A leucine at the start of a helix, just after a proline, marked the site on this target, an Asp23/Gls24 family envelope stress response protein from Corynebacterium. The binder was a nanobody. All structures and outcomes were computed, so each verdict reflects a predicted interface and not a measured affinity.

Target sequence: MSTQITRPASSRPDRTVADRLAARLRGIPGVAGLHPGRFGEVALLYPRHRVVGLRHTPEVLEVHLVVDLSAARPLAEVAAEVRGVVTQELADAPPHLDIVFADATGGTP

Starting nanobody: QVQLVESGGGLVQAGGSLRLSCAASGSISGIYLTGWYRQAPGKQRELVAAILRSGGTYYADSVKGRFTLSRDNAKNTVYLQMNSLKPEDTAVYYCNVDTSRQYWGQGTQVTVSS

Computed backbone of the complex, before any changes:
């Protein structure tokens, strides 16, 4: 029997929520993908599943992105959309959101 | 109110080196990316190299191993060291700083003769 646990200030999101968040983040214009960190260390981990590019502590949600520079969007606008998506998807997100543009693609269209 | 001041362009023989500088005047906060683009006559502007706030770097395949981007935060300056230059590197090079808006330098000509 699984028990619904009342959450403290912030806990790791459910796998379904994390998957939906990741999918929506990949859909933001200017985002080429989610970045796994230099050694694959940036992920939310679940039994036999991982969601790349998200890292969670009670204080901080980290979002690591690969940006598409051919989109010619200011990265601040991309960051603002990321914040919006996180707010919509995570009711009890950590108090801080750290958006890391870890890598870039693009160049000549 | 930020101005980007570019320097270091010029004429060089193939195989030579140049170092481009991009100094920002005034205070810039919230930088996500600083980079160099280039545009050759009749071609679209292409990204050459970029450094992200995270410290991550990006280099176009055509320049990997020959160009090195570095940052001096104390001087608000980004450098592009260009080694083993080839005639196909001939272009106007532009500095770009990405914050809440994009800032562009005026461009500096690099000409590589054979």
């Amino acid at each position: 029997m699984s028990t619904q646990i009342t959450r403290p200030a912030s806990s790791r999101p459910d796998r379904t929520v994390a998957d939906r968040l990741a999918a929506r983040l990949r859909g933001i214009p200017g985002v080429a993908g989610l970045h796994p960190g230099r050694f694959g260390e940036v992920a939310l981990l679940y039994p036999r599943h991982r969601v790349v590019g998200l890292r969670h502590t009670p204080e901080v949600l980290e979002v690591h992105l690969v940006v598409d520079l051919s989109a010619a969007r200011p990265l601040a606008e991309v960051a603002a959309e990321v914040r919006g998506v996180v707010t919509q998807e995570l009711a009890d997100a950590p108090p801080h959101l750290d958006i890391v543009f870890a890598d870039a693609t693009g160049g000549t269209p | 109110q930020v101005q980007l001041v570019e320097s270091g362009g010029g004429l060089v023989q193939a195989g030579g080196s140049l170092r481009l500088s991009c100094a920002a005047s005034g205070s810039i906060s919230g930088i996500y990316l600083t980079g160099w683009y280039r545009q050759a006559p009749g071609k679209q502007r292409e990204l050459v190299a970029a450094i992200l706030r995270s410290g991550g770097t990006y280099y176009a395949d055509s320049v990997k191993g020959r160009f090195t981007l570095s940052r001096d935060n104390a001087k608000n300056t980004v450098y592009l060291q260009m080694n083993s230059l080839k005639p196909e590197d001939t272009a106007v090079y532009y500095c770009n700083v990405d914050t809440s808006r994009q800032y562009w330098g005026q461009g500096t000509q690099v000409t590589v003769s054979s």

Residues are numbered sequentially along each chain, without an antibody numbering scheme. At the outset, binder Tyr32, Leu33 and Asp98 gathered around that leucine, target Leu75. The binder's CDR2 loop lay against the target stretch from Phe101 to Gly106.

## Round 1: positions 53 and 102

With p.Arg53Tyr + p.Gln102Ile, the predicted interface was about equal to that of the running best, still the starting design. Neither residue at binder position 53 made steady contact. Ile102 rested on target Pro74, which glutamine had only grazed, but this brought no net gain and the pair was dropped.

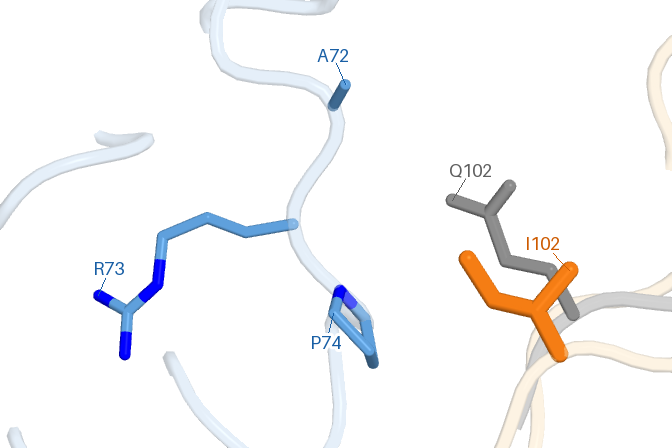
Mutation p.Gln102Ile beside target Ala72, Arg73 and Pro74, with the old side chain gray, the new one orange and target residues blue. These views use one predicted model apiece and draw its polar contacts as dashes; some don't hold up in repeat predictions, and the text doesn't count them.

## Round 2: positions 32 and 98

The expected effect of p.Tyr32Asn + p.Asp98Ala on affinity was severely detrimental, and no reliable binding mode emerged. In CDR1, binder Tyr32 had covered target Leu75, Ala76 and Phe101, a nonpolar patch ill suited to asparagine. In CDR3, binder Asp98 had hydrogen-bonded to the backbone of target Leu75, which an alanine side chain cannot do. Either loss might have been responsible.

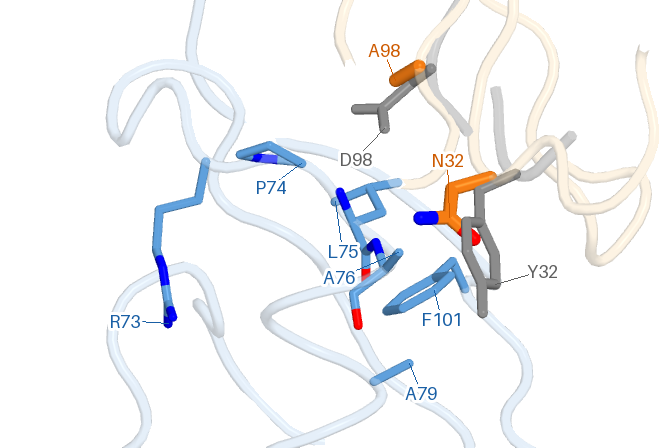
Mutations p.Tyr32Asn + p.Asp98Ala laid onto the earlier pose, near target Pro74, Leu75, Ala76 and Phe101.

## Round 3: positions 32 and 52

In the p.Tyr32Met + p.Leu52Trp variant, modelled binding was far weaker than in the running best, with no dependable pose. Binder Leu52 had nestled against target Phe101 and Asp103, where tryptophan may have been too bulky. Methionine kept position 32 hydrophobic, but its own effect could not be separated.

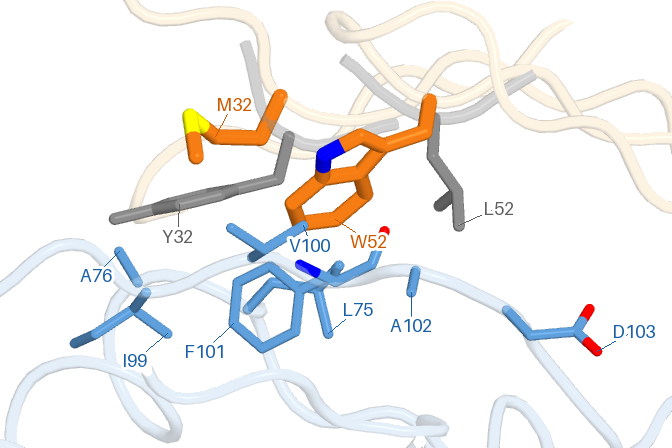
Mutations p.Leu52Trp + p.Tyr32Met laid onto the earlier pose, near target Leu75, Phe101 and Asp103.

## Round 4: positions 32 and 52

According to the prediction, p.Tyr32Phe + p.Leu52Asn bound far worse than the running best and could not be placed with confidence. Phenylalanine removed only a hydroxyl from binder position 32. Suspicion therefore fell more on binder Asn52, a polar amide where leucine had met the ring of target Phe101.

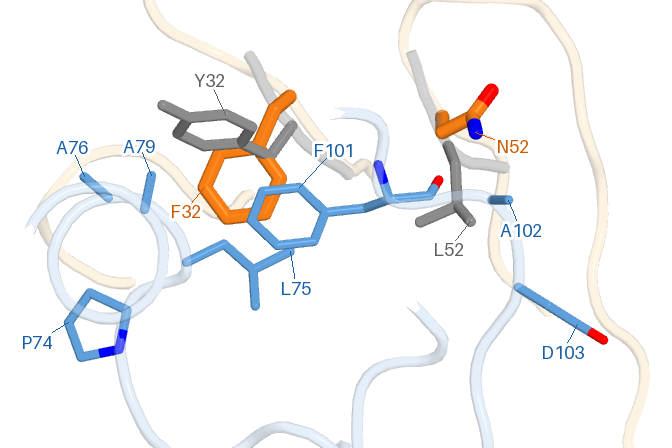
Mutations p.Leu52Asn + p.Tyr32Phe laid onto the earlier pose, near target Leu75, Phe101 and Asp103.

## Round 5: positions 52 and 54

The binder was changed by p.Leu52Val + p.Ser54Arg, and predicted binding was impaired. The shorter binder Val52 still touched target Asp103 but no longer reached Phe101. Binder Arg54 lay against target Val100 and Ala102, giving up serine's hydrogen bond to the Phe101 backbone. The new packing apparently did not repay these losses.

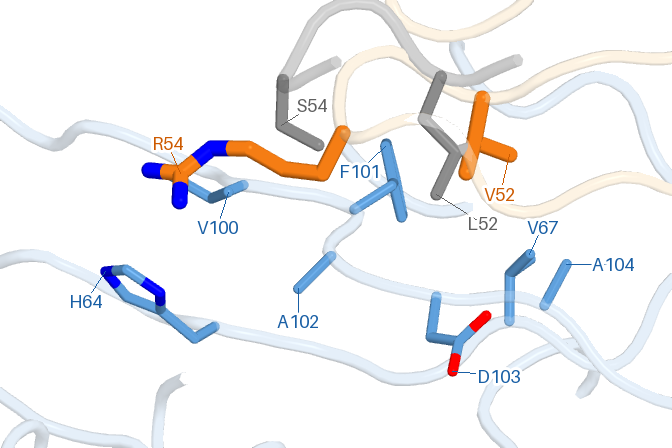
Mutations p.Leu52Val + p.Ser54Arg beside target Val100, Phe101, Ala102 and Asp103.

## Round 6: positions 56 and 98

For p.Gly56Tyr + p.Asp98Ile, the predicted call was sharply reduced binding, without a settled pose. Binder Gly56 had just brushed target Ala102, perhaps leaving little room for a ring. Binder Ile98 offered no side-chain partner for the backbone of target Leu75.

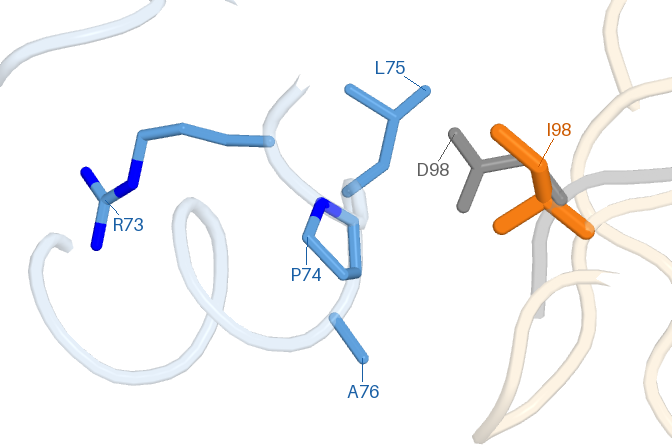
Mutation p.Asp98Ile laid onto the earlier pose, near target Pro74, Leu75 and Ala76.

## Round 7: positions 58 and 98

With p.Tyr58Met + p.Asp98Leu, the computed interface was far poorer than that of the running best, and its geometry was uncertain. Binder Tyr58 had lain on target Ala104 and Thr105 and hydrogen-bonded to the Gly106 backbone. Methionine lacked its ring and hydroxyl, while leucine matched the rough shape of binder Asp98 without its polarity.

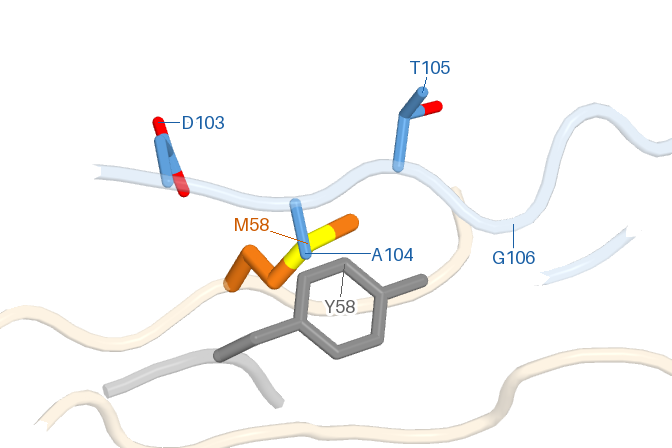
Mutation p.Tyr58Met beside target Ala104, Thr105 and Gly106.

## Round 8: positions 98 and 102

The expected effect of p.Asp98Ile + p.Gln102Ala was strongly detrimental, again with no trustworthy pose. Binder Gln102 had scarcely engaged the target, so the change at binder position 98 was the likelier cause. Backbone NH groups at the start of a helix lack partners within it, and aspartate had probably supplied one for target Leu75.

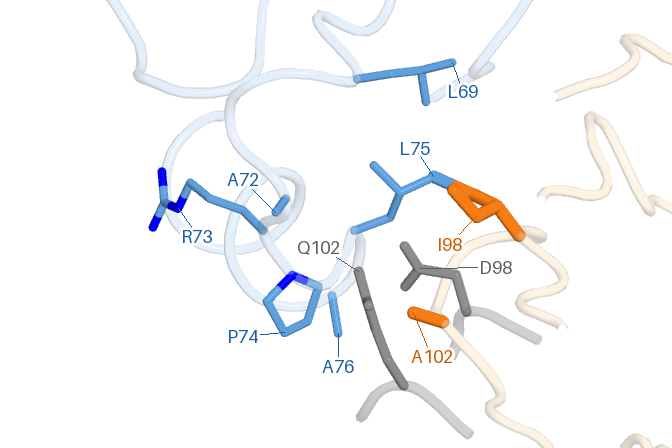
Mutations p.Asp98Ile + p.Gln102Ala beside target Arg73, Pro74 and Leu75.

## Round 9: positions 30 and 32

In the p.Gly30Ser + p.Tyr32Met variant, modelled binding was stronger, and it became the running best. Binder Met32 covered target Leu75, Ala76 and Phe101 as tyrosine had, perhaps fitting more closely through its flexibility. Binder Ser30, like glycine, made no steady contact, though it could have influenced the loop. Elsewhere, binder Gln102 settled onto target Pro74 and binder Gln44 left target Pro109. Since methionine was tolerated here, tryptophan looked the likelier problem in round 3.

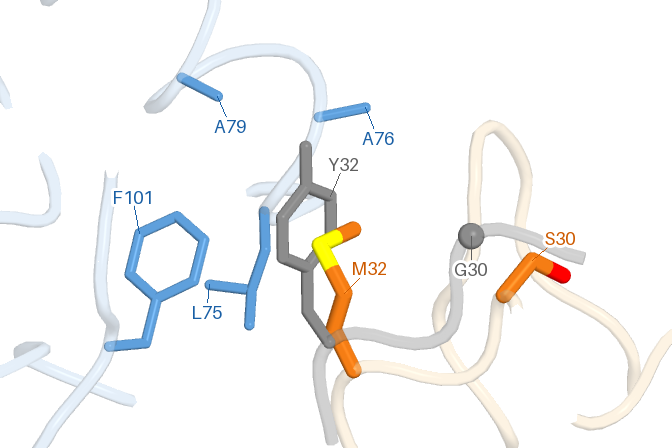
Mutations p.Tyr32Met + p.Gly30Ser with target Leu75, Ala76, Ala79 and Phe101.

## Round 10: positions 58 and 98

According to the prediction, p.Tyr58Asn + p.Asp98Gln bound worse than the running best. Binder Asn58 hydrogen-bonded to the backbone of target Ala104 and Gly107 but lost tyrosine's packing on Leu69 and Gly106. Binder Gln98 kept the hydrogen bond to target Leu75, but not the packing on Pro74 and Leu75. Added hydrogen bonds seemed not to make up for lost surface.

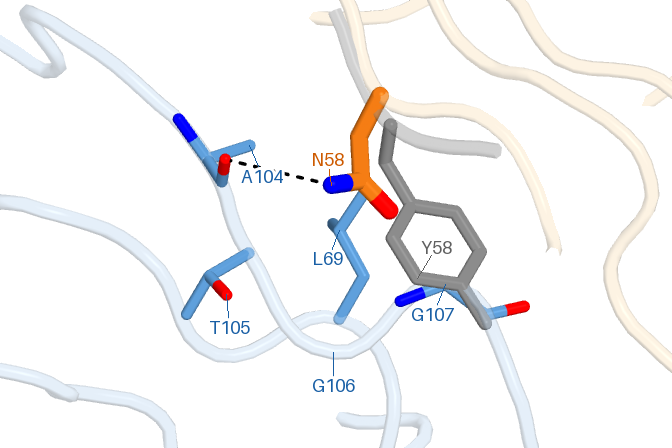
Mutation p.Tyr58Asn beside target Leu69, Ala104, Thr105, Gly106 and Gly107.

## Round 11: positions 99 and 101

The binder was changed by p.Thr99Ser + p.Arg101Gly, and predicted binding was enhanced, so both were carried forward. Binder position 99 only skimmed target Ala76 before and after, and binder position 101 had no steady contact. The contacts did not explain the gain, which may have come from CDR3 shape or charge.

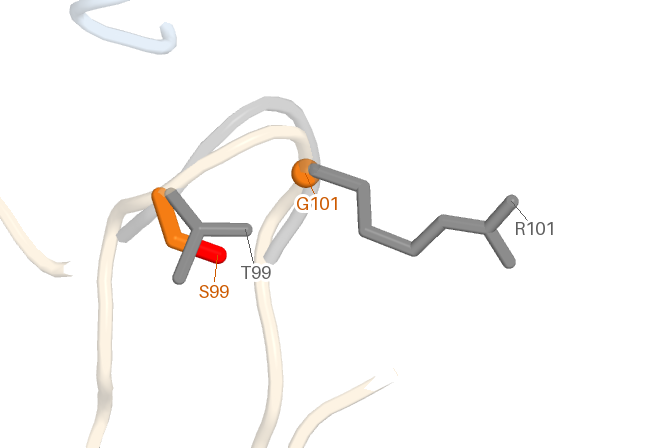
Mutations p.Thr99Ser + p.Arg101Gly, with no target residue close enough to be drawn.

## Round 12: positions 54 and 56

For p.Ser54Tyr + p.Gly56Arg, the predicted call was greatly reduced binding, with no credible pose. In the running best, binder Ser54 hydrogen-bonded to the backbone of target Phe101 and Ala102, while binder Gly56 grazed target Ala102 and Asp103. Large side chains plausibly prevented this close approach.

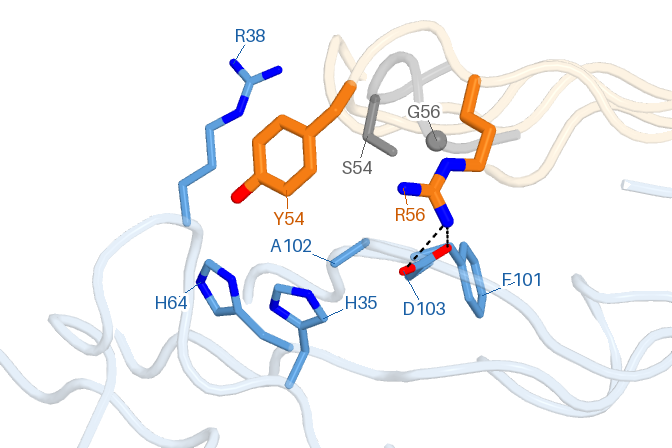
Mutations p.Ser54Tyr + p.Gly56Arg near target Phe101, Ala102 and Asp103.

## Round 13: positions 56 and 58

With p.Gly56Trp + p.Tyr58His, the computed interface was far poorer than that of the running best, and no convincing complex formed. Tryptophan again put bulk at binder position 56. Histidine, smaller and more polar than binder Tyr58, may also have covered target Leu69, Thr105 and Gly106 less well.

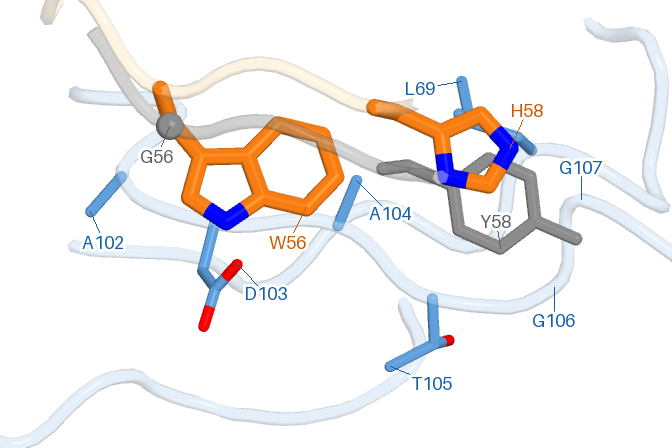
Mutations p.Tyr58His + p.Gly56Trp near target Leu69, Ala102, Asp103, Thr105 and Gly106.

## Round 14: positions 52 and 54

The expected effect of p.Leu52Pro + p.Ser54Ala on affinity was detrimental. Binder Pro52 retained contact with target Phe101 and Asp103 but lost Ala104. Binder Ala54, lacking a hydroxyl, gave up the hydrogen bonds to the target backbone. Small size alone did not appear sufficient there, although proline may have shared the blame.

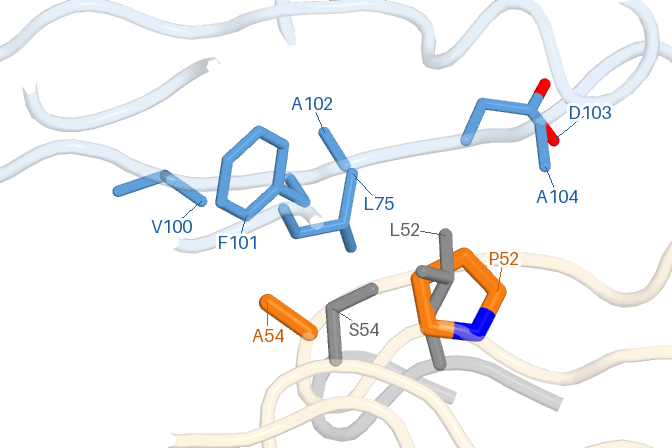
Mutations p.Leu52Pro + p.Ser54Ala beside target Phe101, Ala102, Asp103 and Ala104.

## Round 15: positions 98 and 102

In the p.Asp98Glu + p.Gln102Val variant, modelled binding was stronger, and it became the running best. Binder Glu98 preserved the hydrogen bond to target Leu75 and the contact with Pro74, though it no longer packed against Leu75. Binder Val102 met target Pro74 as glutamine had, but with a wholly nonpolar side chain that may have suited the ring better. Neither mutation could be credited alone.

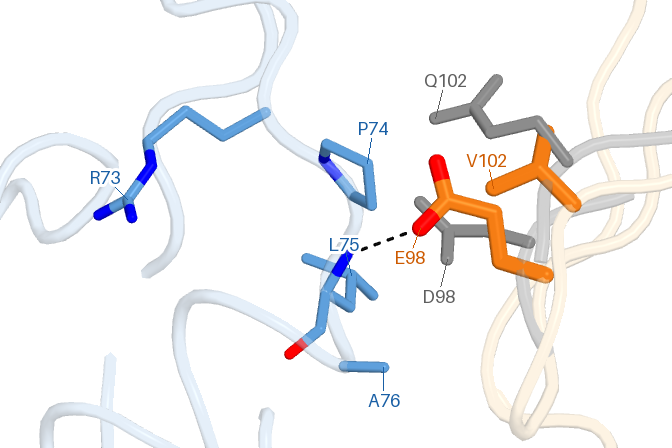
Mutations p.Asp98Glu + p.Gln102Val beside target Arg73, Pro74, Leu75 and Ala76.

## Round 16: positions 32 and 98

According to the prediction, p.Met32Tyr + p.Glu98Asp bound worse than the running best. These restored two starting residues. Binder Tyr32 touched the same target residues as methionine, and binder Asp98 kept its hydrogen bond and regained packing on target Leu75. The contacts did not account for the decline, but the result supported keeping Met32 and Glu98 as a pair.

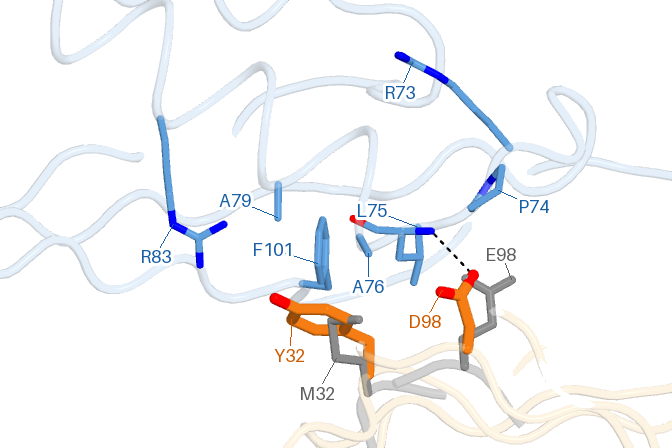
Mutations p.Met32Tyr + p.Glu98Asp beside target Pro74, Leu75, Ala76 and Phe101.

## The final design

The best design came from round 15 and carried p.Gly30Ser + p.Tyr32Met + p.Asp98Glu + p.Thr99Ser + p.Arg101Gly + p.Gln102Val. It was predicted to bind far better than the starting nanobody, through a confidently modelled interface.

Final sequence: QVQLVESGGGLVQAGGSLRLSCAASGSISSIMLTGWYRQAPGKQRELVAAILRSGGTYYADSVKGRFTLSRDNAKNTVYLQMNSLKPEDTAVYYCNVESSGVYWGQGTQVTVSS

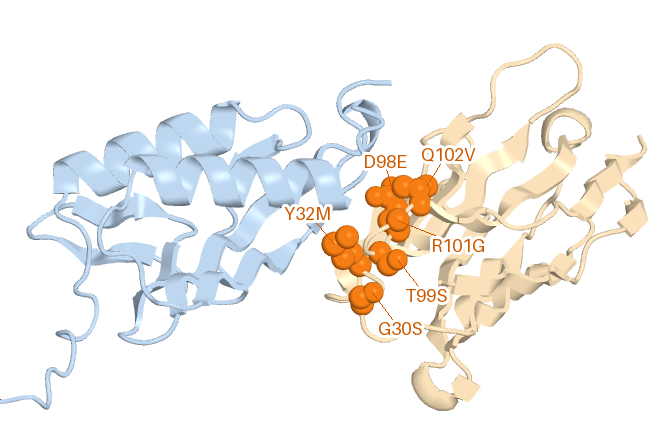
The whole final complex, with the target pale blue, the binder pale orange and side chains that differ from the start as orange spheres.

## What the target wants

Around the target's helix, the predictions favored hydrophobic cover with one polar anchor. Binder Met32 covered target Leu75, Ala76 and Phe101, and binder Val102 rested on target Pro74. Binder Leu33 and Leu47, never varied, packed against target Leu69, with Leu33 also reaching Leu75. Binder position 98 appeared to need a hydrogen-bond acceptor for the target Leu75 backbone, with glutamate in the best design.

In CDR2, the predictions favored the original binder residues: Leu52 for packing on target Val67, Phe101, Asp103 and Ala104, Ser54 for hydrogen bonds to the target backbone, Gly56 for clearance, and Tyr58 for covering target Leu69, Thr105 and Gly106.

Because mutations came in pairs, individual preferences remained inferences. The computed outcomes argued against nonpolar residues at binder position 98, bulk at 54 or 56, loss of the serine hydroxyl at 54, and replacing Leu52 or Tyr58 with any of the residues tried.